# Tuning an antibody against Streptomyces YlmC

The target is the Streptomyces sporulation protein YlmC, of the PRC-barrel domain family, or possibly one domain of it.

Target sequence: METTPVGTIAVGTLVIDTAGRRIGRFEDSLGGRCFLRPLGGGREWTVDPDHVRQATEAEILAAKVAAANARSTGAVR

Starting antibody Fv: VH: QVQLVQSGAEVRKPGASVTVSCKTSGYTFTDYFTVWVRQAPGQGLEWMGVISPDDGFTYFAQKFKGRVTLTRDTSTSTVFMELSSLRSDDTAIYYCARESPYRLGGTLILLIDFWGQGTLVTVSS VL: DIVMTQSPLSLPVTPGEAASISCRSSQSVLRGKGINFLDWYLQKPGQSPQLLIYLASNRYTGVPHRFSGSGSGTEFTLKISRVEAEDVGVYYCMQDYSPITFGQGTKVEIK

Computed backbone of the complex, before any changes:
């Protein structure tokens, strides 16, 4: 897996917050902090750049499957 | 009517810790960052760090990592700054300030638009 | 860290005259779309800092039109067209392109 420096991450790239163990969409970097958004939208959160990396294809797939399962689980309940 | 009201002046000996509180009002506490800036006597402004009161995320200037802790109590809309292992050159006025995120044409900007009144911390033997 | 360097550090002025303060950054604070992440603050005697100019040239709410900012990249200027007594204090430039840093301050005084 090739790491991408935070300063070169394009807006909209799916990334991992390694400290919070979350996937998010990269929105911006400012004031030394990265601003991420949940895949389903909502409030942004901030991450130290040292704790951000581009998500792998496997991680993206896992996140999409988890989102689909949460919708299915809510429907079954 | 945005306000940031800080706790009163403190005197400490070297090696001690100090906590300064910053009680906010007039805005939704969890929507804005709080930054901490200090000013030694006769000197300029020095940024220390920032807290997101929503999730408690913190980010610090390298100089202060390991000595400064930022926490918040969302039920009282209050931020706390603790500085440990105090030295005489930590004598300063400590300010909290609101950092407001905005989107201008999709571009994120951050403004430090409202400041607390400052808290003098004196470190002397 | 981006180092912000102001000049002059002390600026005695005659009331009614113009004043000009320079700020230089060690690295560019300009992003795409032409936005410079450079703000100006005034700290009046005994007071907290207050925002004057944001993004190099925009006056913050309530700031008198005698204050103007200009510049791009690494070189910035704050101008006061006609200095008044209430304009005395220390002026700071600040960048938040990267972790926040301030200039050393420029003390403006009436002579």
């Amino acid at each position: 897996m090739e790491t991408t420096p935070v300063g070169t991450i394009a807006v909209g790239t799916l990334v991992i917050d390694t400290a919070g163990r979350r996937i998010g969409r990269f929105e911006d970097s400012l004031g030394g902090r990265c601003f991420l958004r949940p895949l389903g939208g909502g409030r942004e959160w901030t991450v130290d750049p040292d704790h951000v990396r581009q998500a792998t294809e496997a991680e993206i797939l896992a996140a999409k499957v988890a989102a689909a399962n949460a919708r299915s689980t809510g429907a079954v309940r | 009517q945005v306000q940031l009201v800080q706790s009163g002046a403190e005197v400490r000996k070297p090696g001690a810790s100090v906590t300064v509180s910053c009680k906010t009002s007039g805005y939704t506490f969890t929507d804005y960052f709080t930054v901490w800036v200090r000013q030694a006597p006769g000197q300029g402004l020095e940024w220390m760090g920032v807290i997101s009161p929503d999730d408690g995320f913190t980010y610090f200037a390298q100089k202060f990592k390991g000595r400064v802790t930022l926490t918040r109590d969302t039920s009282t809309s209050t931020v706390f700054m603790e500085l440990s292992s105090l030295r005489s050159d930590d004598t300063a006025i400590y300010y909290c300030a609101r950092e407001s995120p905005y989107r201008l044409g999709g571009t994120l900007i951050l403004l430090i638009d409202f400041w607390g009144q400052g808290t003098l911390v004196t470190v002397s033997s | 860290d981006i180092v912000m360097t102001q000049s002059p550090l002390s600026l005695p002025v005659t009331p009614g005259e113009a004043a000009s303060i320079s700020c230089r950054s060690s690295q560019s604070v300009l992003r795409g779309k032409g936005i410079n992440f450079l703000d100006w603050y005034l700290q009046k005697p005994g007071q907290s800092p207050q925002l004057l100019i944001y993004l190099a040239s925009n006056r913050y709410t309530g700031v008198p039109h005698r204050f103007s900012g200009s510049g791009s990249g690494t070189e910035f200027t704050l101008k006061i067209s006609r200095v008044e007594a209430e304009d005395v204090g220390v002026y700071y430039c600040m960048q938040d392109y990267s972790p926040i840093t301030f200039g050393q301050g420029t003390k403006v005084e009436i002579k």

The site spans strands and loops from Glu27 to Arg37 and from Arg43 to Pro49. It mixes hydrophobic Leu30 and Phe35, a turn at Gly31 and Gly32, and charges of both signs. Antibody residues are always marked heavy or light and numbered sequentially along each chain; unmarked residues belong to the target.

All structures and outcomes here are computed, with each effect judged by comparing modelled interfaces rather than by experiment. Each trial mutates the parent, the best design so far.

## The heavy chain and the target's strands

Trial 1. Heavy Phe33 rests on Phe35 and Thr46, and heavy Phe57 on Arg33, Thr46 and Val47. What happens on changing heavy phenylalanine 33 to isoleucine and heavy phenylalanine 57 to tyrosine?

Prediction: The variant is expected to be a far weaker binder. It has no reliable pose, so contacts cannot show whether the lost ring or the added hydroxyl matters more.

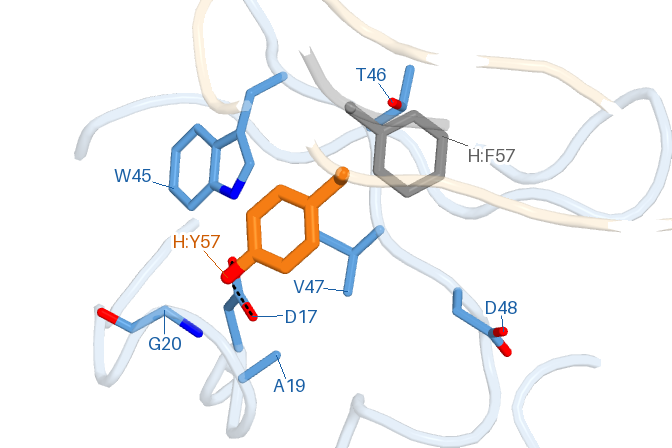
Heavy phenylalanine 57 to tyrosine near Trp45, Thr46 and Val47, with the old side chain gray, the new one orange and target residues blue. In every panel, a dashed line is a polar contact in that particular model; a bond that most other predictions lack is treated as absent in the text.

Trial 2. Heavy Tyr59 hydrogen-bonds to the Gly32 backbone and touches Arg33 and Asp48, while heavy Pro101 has no steady contact. What comes of heavy tyrosine 59 to lysine with heavy proline 101 to arginine?

Prediction: A stronger binder is expected, and it becomes the parent. Heavy Lys59 keeps the hydrogen bond and forms a salt bridge with Asp48; heavy Arg101 lies on Phe35 and pairs with Glu44. Heavy Asp55 and light Tyr97 gain hydrogen bonds to the target's backbone. Matching acids with positive charges probably helps, though neither mutation is tested alone.

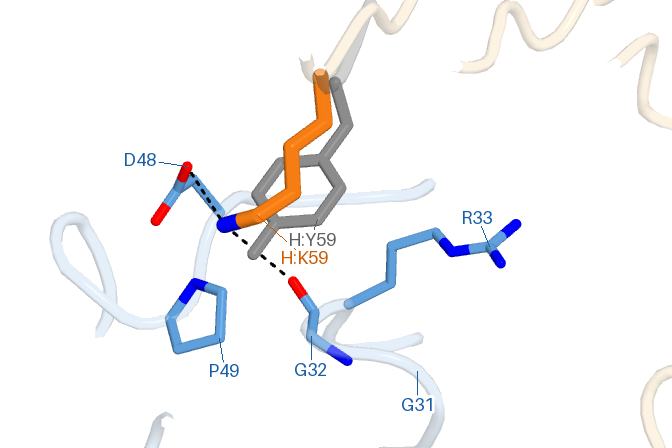
Heavy tyrosine 59 to lysine beside Gly32, Arg33 and Asp48.

Trial 3. Heavy Leu110 sits against Leu30, and light Ser98 grazes the glycine turn. How does the design take heavy leucine 110 to tyrosine and light serine 98 to proline?

Prediction: Much weaker binding is expected, and the antibody cannot be placed with confidence. Tyrosine may crowd Leu30, or proline may distort its loop.

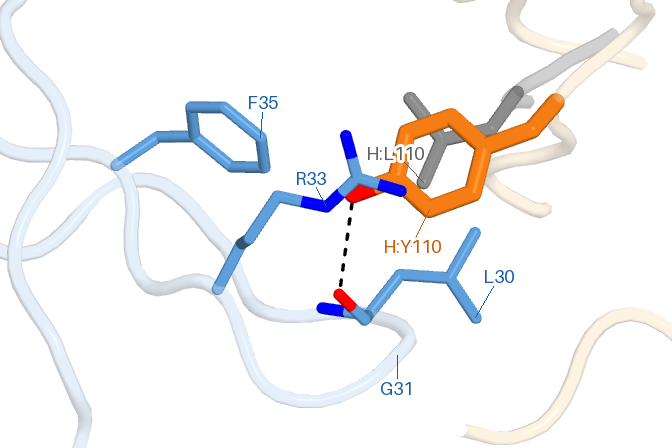
Heavy leucine 110 to tyrosine near Leu30 and Phe35.

Trial 4. Heavy Phe57 covers Arg33 and Thr46 through Asp48; heavy Leu108 touches Asp28, Leu30 and Phe35. What follows from heavy phenylalanine 57 to glycine and heavy leucine 108 to aspartate?

Prediction: This pair is expected to make a far weaker binder, with no dependable pose. Glycine removes a broad packing surface and aspartate could repel Asp28, so either may contribute.

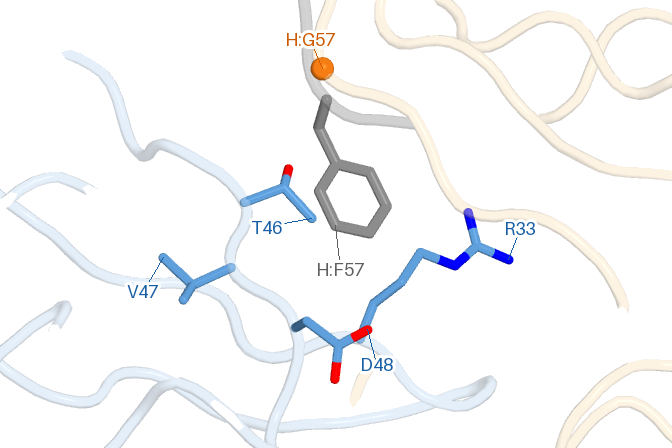
Heavy phenylalanine 57 to glycine, overlaid on the parent's pose, near Arg33, Thr46, Val47 and Asp48.

## The glycine turn and its charged surroundings

Trial 5. Heavy Val50 touches Arg33, and light Asp96 shares a backbone hydrogen bond with Gly31. What do heavy valine 50 to leucine and light aspartate 96 to glutamate do?

Prediction: Binding is expected to stay about the same, so the parent remains. Both contacts persist and light Glu96 pairs with Arg33, but heavy Arg103 loses its salt bridge to Glu44. Gains and losses may cancel.

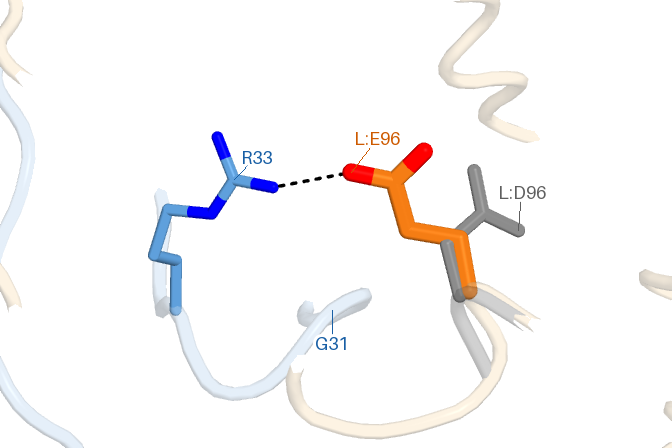
Light aspartate 96 to glutamate beside Gly31 and Arg33.

Trial 6. Heavy Asp54 forms a salt bridge with Arg43, while heavy Asp55 touches Trp45 and hydrogen-bonds to the Thr46 backbone. What about heavy aspartate 54 to tyrosine with heavy aspartate 55 to leucine?

Prediction: The expected result is a much weaker binder, without a trustworthy pose. Removing both acids plausibly costs the attraction to Arg43 and the hydrogen bond.

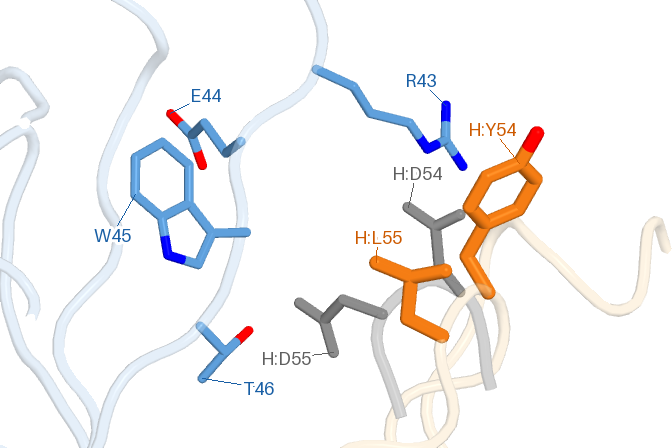
Heavy aspartate 54 to tyrosine and heavy aspartate 55 to leucine, overlaid on the parent's pose, near Arg43, Trp45 and Thr46.

Trial 7. Heavy Leu110 and light Arg31 both touch Leu30, and the arginine also bonds to Asp28 and the Ser29 backbone. How do heavy leucine 110 to isoleucine and light arginine 31 to threonine fare?

Prediction: They are expected to weaken binding greatly. Heavy Ile110 still meets Leu30, but light Thr31 makes no steady contact. The lost salt bridge and hydrogen bond are the likelier cause, although isoleucine's shape could also matter.

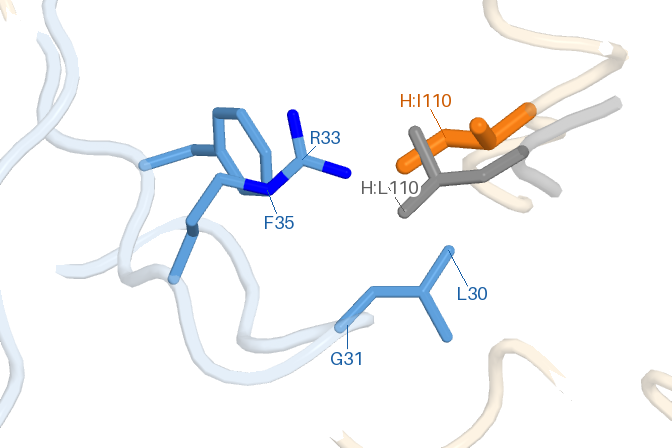
Heavy leucine 110 to isoleucine near Leu30 and Phe35.

Trial 8. Heavy Leu108 lies against Asp28, Leu30 and Phe35, and light Asp96 holds the Gly31 backbone. What results from heavy leucine 108 to phenylalanine and light aspartate 96 to valine?

Prediction: A comparable binder is expected, and the parent stays. Heavy Phe108 touches Asp28, Phe35 and Glu44, adding a hydrogen bond from its backbone to Asp28. Light Val96 keeps the Gly31 bond, presumably because that bond uses no side chain.

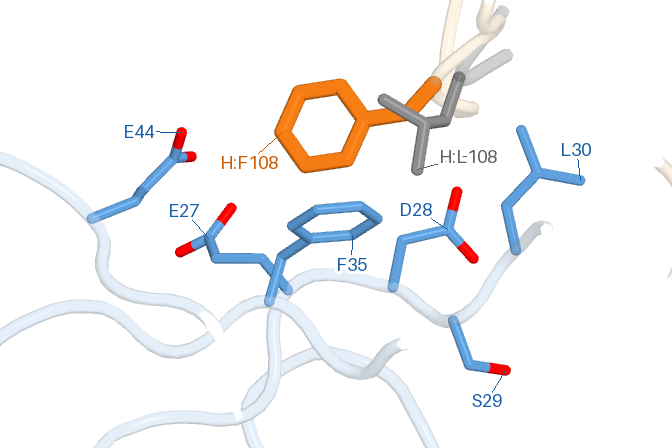
Heavy leucine 108 to phenylalanine among Asp28, Leu30, Phe35 and Glu44.

Trial 9. Heavy Arg101 engages Phe35 and Glu44, and light Phe37 leans on Leu30. What is the effect of heavy arginine 101 to proline with light phenylalanine 37 to tryptophan?

Prediction: This variant is expected to be a weaker binder. Heavy Pro101 loses both contacts, a likely reason. Light Trp37 still touches Leu30, but light Arg31 no longer does, so the larger ring may share the blame.

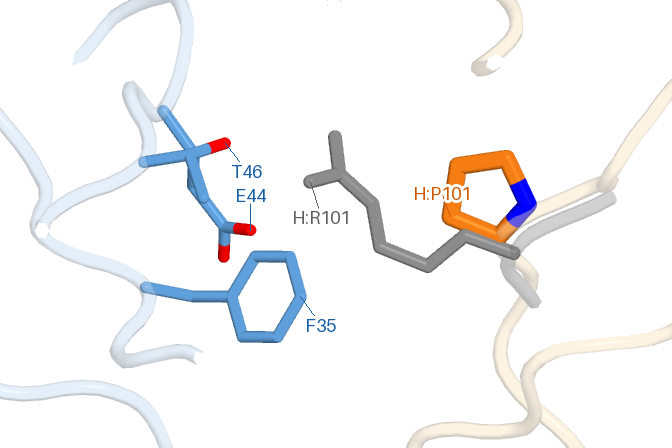
Heavy arginine 101 to proline near Phe35 and Glu44.

## Heavy CDR2 and the neighbouring loops

Trial 10. Heavy Ser52 just brushes Thr46, while heavy Asp55 contacts Trp45 and the Thr46 backbone. Where do heavy serine 52 to histidine and heavy aspartate 55 to lysine lead?

Prediction: A far weaker binder is expected, and its placement is uncertain. Histidine may be too bulky here, or lysine may be unwelcome near Arg43.

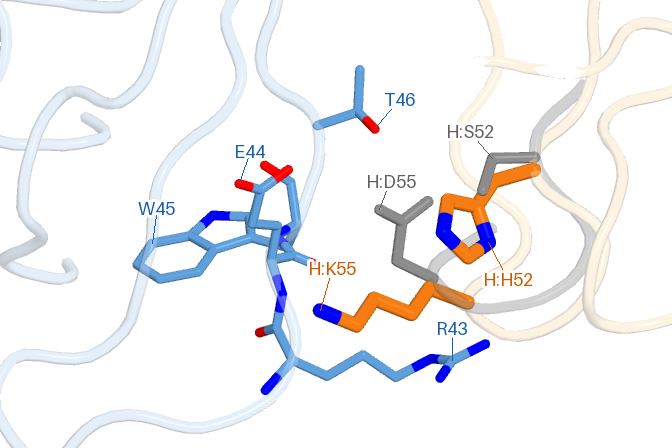
Heavy serine 52 to histidine and heavy aspartate 55 to lysine, overlaid on the parent's pose, near Arg43, Trp45 and Thr46.

Trial 11. Heavy Ser52 skims Thr46, and heavy Asp54 pairs with Arg43. What happens with heavy serine 52 to aspartate and heavy aspartate 54 to glutamate?

Prediction: The design is expected to be a stronger binder, and both mutations carry forward. Heavy Asp52 still only skims Thr46, and heavy Glu54 touches Arg43 without the salt bridge. Heavy Asp55 loses its hydrogen bond, while heavy Arg101 loses its Glu44 pairing and nears the like-charged Arg43. These contacts do not explain the gain.

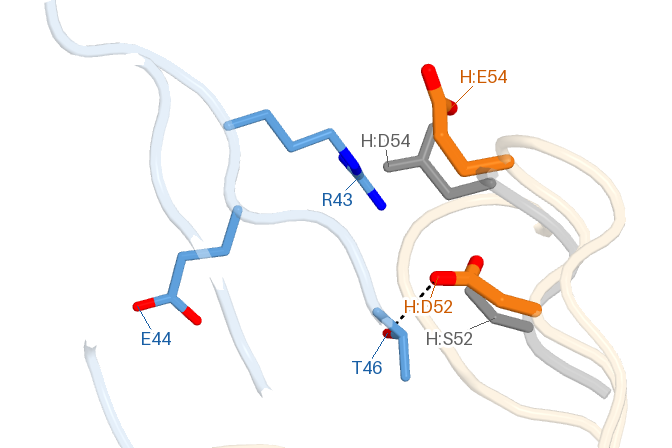
Heavy serine 52 to aspartate and heavy aspartate 54 to glutamate near Arg43, Glu44 and Thr46.

Trial 12. Light Phe37 rests on Leu30, and light Pro99 on Gly31 and Gly32. What comes of light phenylalanine 37 to serine and light proline 99 to alanine?

Prediction: Little change in binding is expected, and the parent is kept. Both smaller residues only graze their partners, while light Ser98 gains a backbone hydrogen bond and light Arg31 and light Tyr97 each lose one. Neither original side chain appears essential.

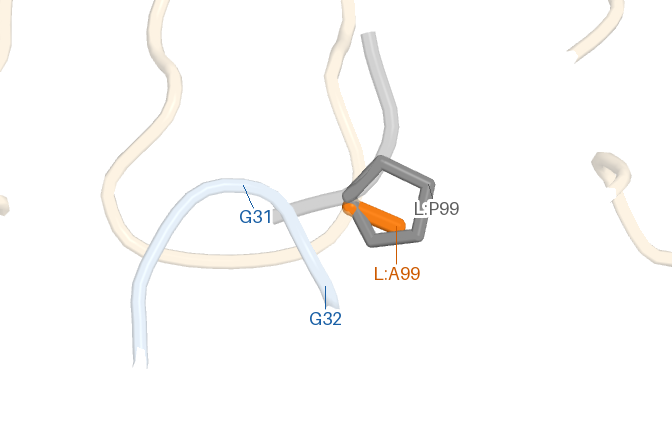
Light proline 99 to alanine beside Gly31 and Gly32.

Trial 13. Heavy Phe57 spans Arg33 and Thr46 through Asp48, and heavy Arg101 lies on Phe35 near Arg43. How do heavy phenylalanine 57 to leucine and heavy arginine 101 to asparagine fare?

Prediction: Binding is expected to be far weaker, and no convincing pose emerges. Both replacements may be too small to cover the same surfaces.

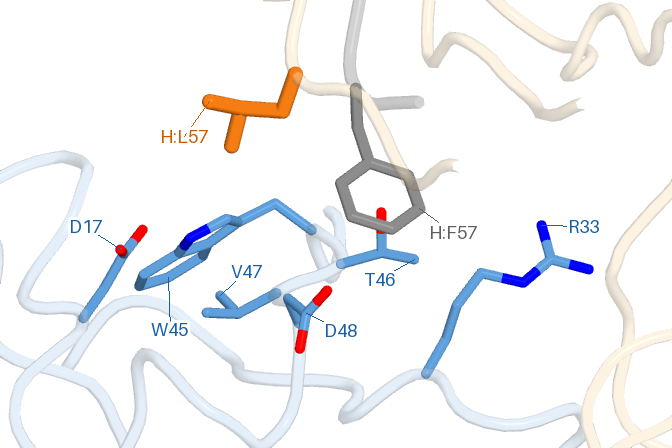
Heavy phenylalanine 57 to leucine near Arg33, Thr46, Val47 and Asp48.

Trial 14. Heavy Val50 meets Arg33, and heavy Arg101 meets Phe35. What follows from heavy valine 50 to tyrosine with heavy arginine 101 to threonine?

Prediction: A much weaker binder is expected. Heavy Tyr50 adds a hydrogen bond to Arg33, but heavy Thr101 scarcely reaches Phe35. Losing arginine's length and charge may outweigh the new bond, or tyrosine may crowd the interface.

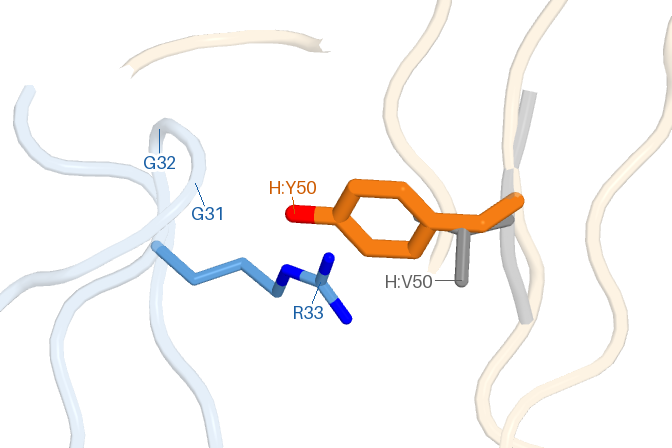
Heavy valine 50 to tyrosine near Gly31, Gly32 and Arg33.

Trial 15. Heavy Asp52 grazes Thr46, and light Gly32 has no steady contact. What do heavy aspartate 52 to glutamine and light glycine 32 to serine do?

Prediction: The variant is expected to bind about as well as the parent, which stays. Heavy Arg101 regains its Glu44 salt bridge, but neither mutated residue gains a contact, which may explain the lack of effect.

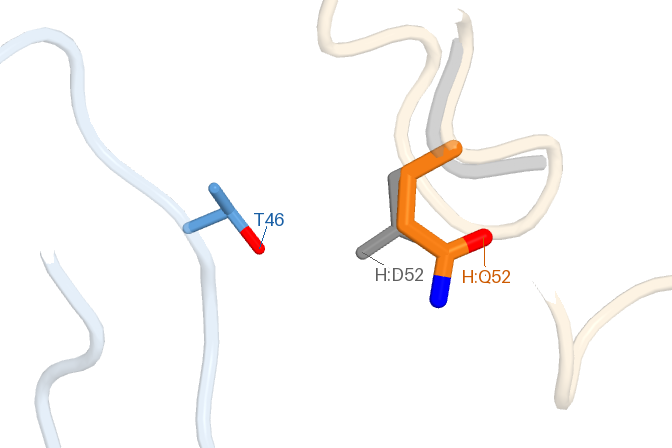
Heavy aspartate 52 to glutamine beside Thr46.

## The surface around Asp28, Leu30 and Phe35

Trial 16. Heavy Leu108 touches Asp28, Leu30 and Phe35, and light Phe37 touches Leu30. What results from heavy leucine 108 to proline and light phenylalanine 37 to methionine?

Prediction: This pair is expected to give a stronger binder, which becomes the parent. Heavy Pro108 touches only Asp28, and light Met37 keeps Leu30. Heavy Arg101 gains a salt bridge with Asp28 and heavy Glu54 one with Arg43, although heavy Lys59 loses its hydrogen bond and heavy Arg103 its Glu44 pairing. Proline may reshape the loop to position heavy Arg101 better, but methionine could contribute too.

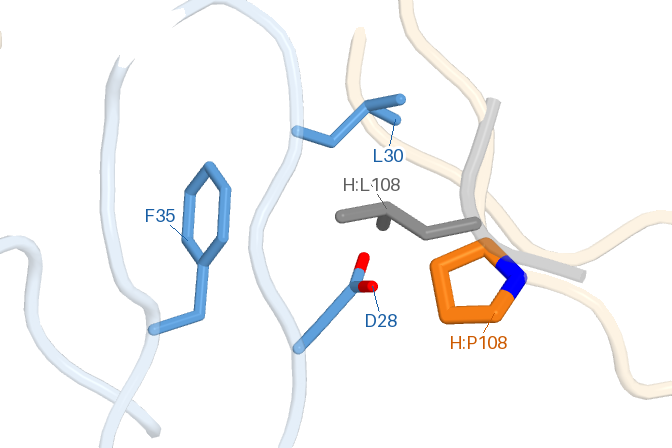
Heavy leucine 108 to proline near Asp28, Leu30 and Phe35.

Trial 17. Heavy Phe33 sits on Phe35 and Thr46, and light Tyr97 shares a backbone hydrogen bond with Gly31. What about heavy phenylalanine 33 to tryptophan with light tyrosine 97 to arginine?

Prediction: The expectation is a far weaker binder. Heavy Trp33 additionally reaches Arg33, but light Arg97 loses the backbone bond and heavy Arg101 leaves Asp28. The extra bulk or the new charge may displace neighbouring loops.

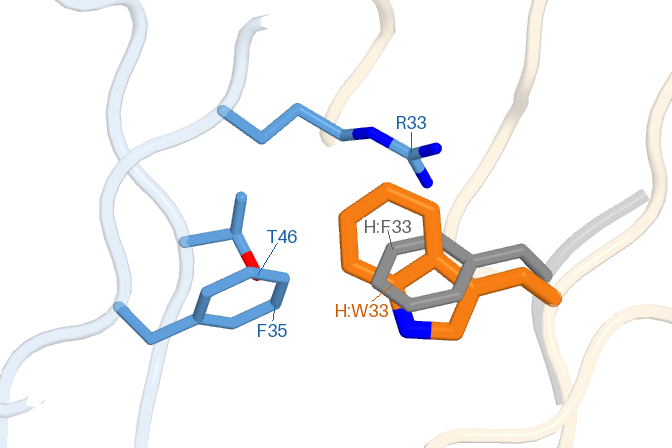
Heavy phenylalanine 33 to tryptophan among Arg33, Phe35 and Thr46.

Trial 18. In this parent, heavy Arg101 lies on Phe35 and pairs with both Asp28 and Glu44, while heavy Ile109 brushes Leu30. What is the effect of heavy arginine 101 to glutamate and heavy isoleucine 109 to leucine?

Prediction: Much weaker binding is expected. Heavy Glu101 still touches Phe35, but loses both salt bridges and puts a negative charge beside Glu44. Heavy Leu109 remains marginal, so charge reversal is the probable cause.

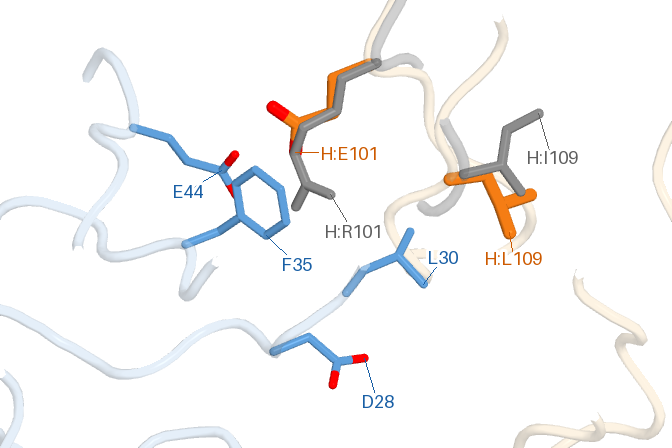
Heavy arginine 101 to glutamate and heavy isoleucine 109 to leucine near Asp28, Leu30, Phe35 and Glu44.

## The whole interface

The best design comes from trial 16 and is expected to be a far stronger binder than the start, with a confidently modelled interface. It carries heavy Asp52, heavy Glu54, heavy Lys59, heavy Arg101, heavy Pro108 and light Met37.

Final design: VH: QVQLVQSGAEVRKPGASVTVSCKTSGYTFTDYFTVWVRQAPGQGLEWMGVIDPEDGFTKFAQKFKGRVTLTRDTSTSTVFMELSSLRSDDTAIYYCARESRYRLGGTPILLIDFWGQGTLVTVSS VL: DIVMTQSPLSLPVTPGEAASISCRSSQSVLRGKGINMLDWYLQKPGQSPQLLIYLASNRYTGVPHRFSGSGSGTEFTLKISRVEAEDVGVYYCMQDYSPITFGQGTKVEIK

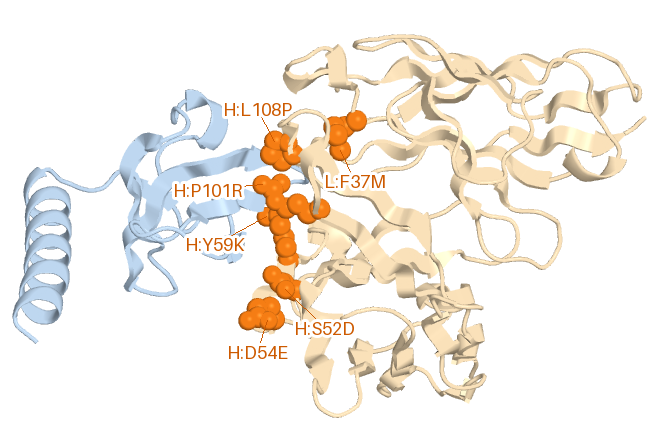
The final complex, with the target pale blue, the antibody pale orange and side chains that differ from the start as orange spheres.

Because mutations come in pairs, lessons about single positions are inferences. The predictions favor matched charges: arginine at heavy 101 reaching Asp28 and Glu44 across Phe35, lysine at heavy 59 for Asp48, and arginine at light 31 for Asp28. They also favor acids at heavy 54 and 55, near Arg43. Heavy Asp31 and heavy Glu99 pair with Arg43 and Arg33 respectively, but are untested.

For packing, the predictions favor keeping phenylalanine at heavy 33 and 57, leucine at heavy 110 and a modest aliphatic residue at heavy 50, with proline at heavy 108 alongside methionine at light 37. Light 96 and 97 hold the glycine turn through their backbones, and light 96 accepts varied side chains. The changes to avoid are shortening or reversing the charge of heavy Arg101, removing light Arg31, stripping the acids near Arg43, and adding large rings at heavy 33, 50 or 110.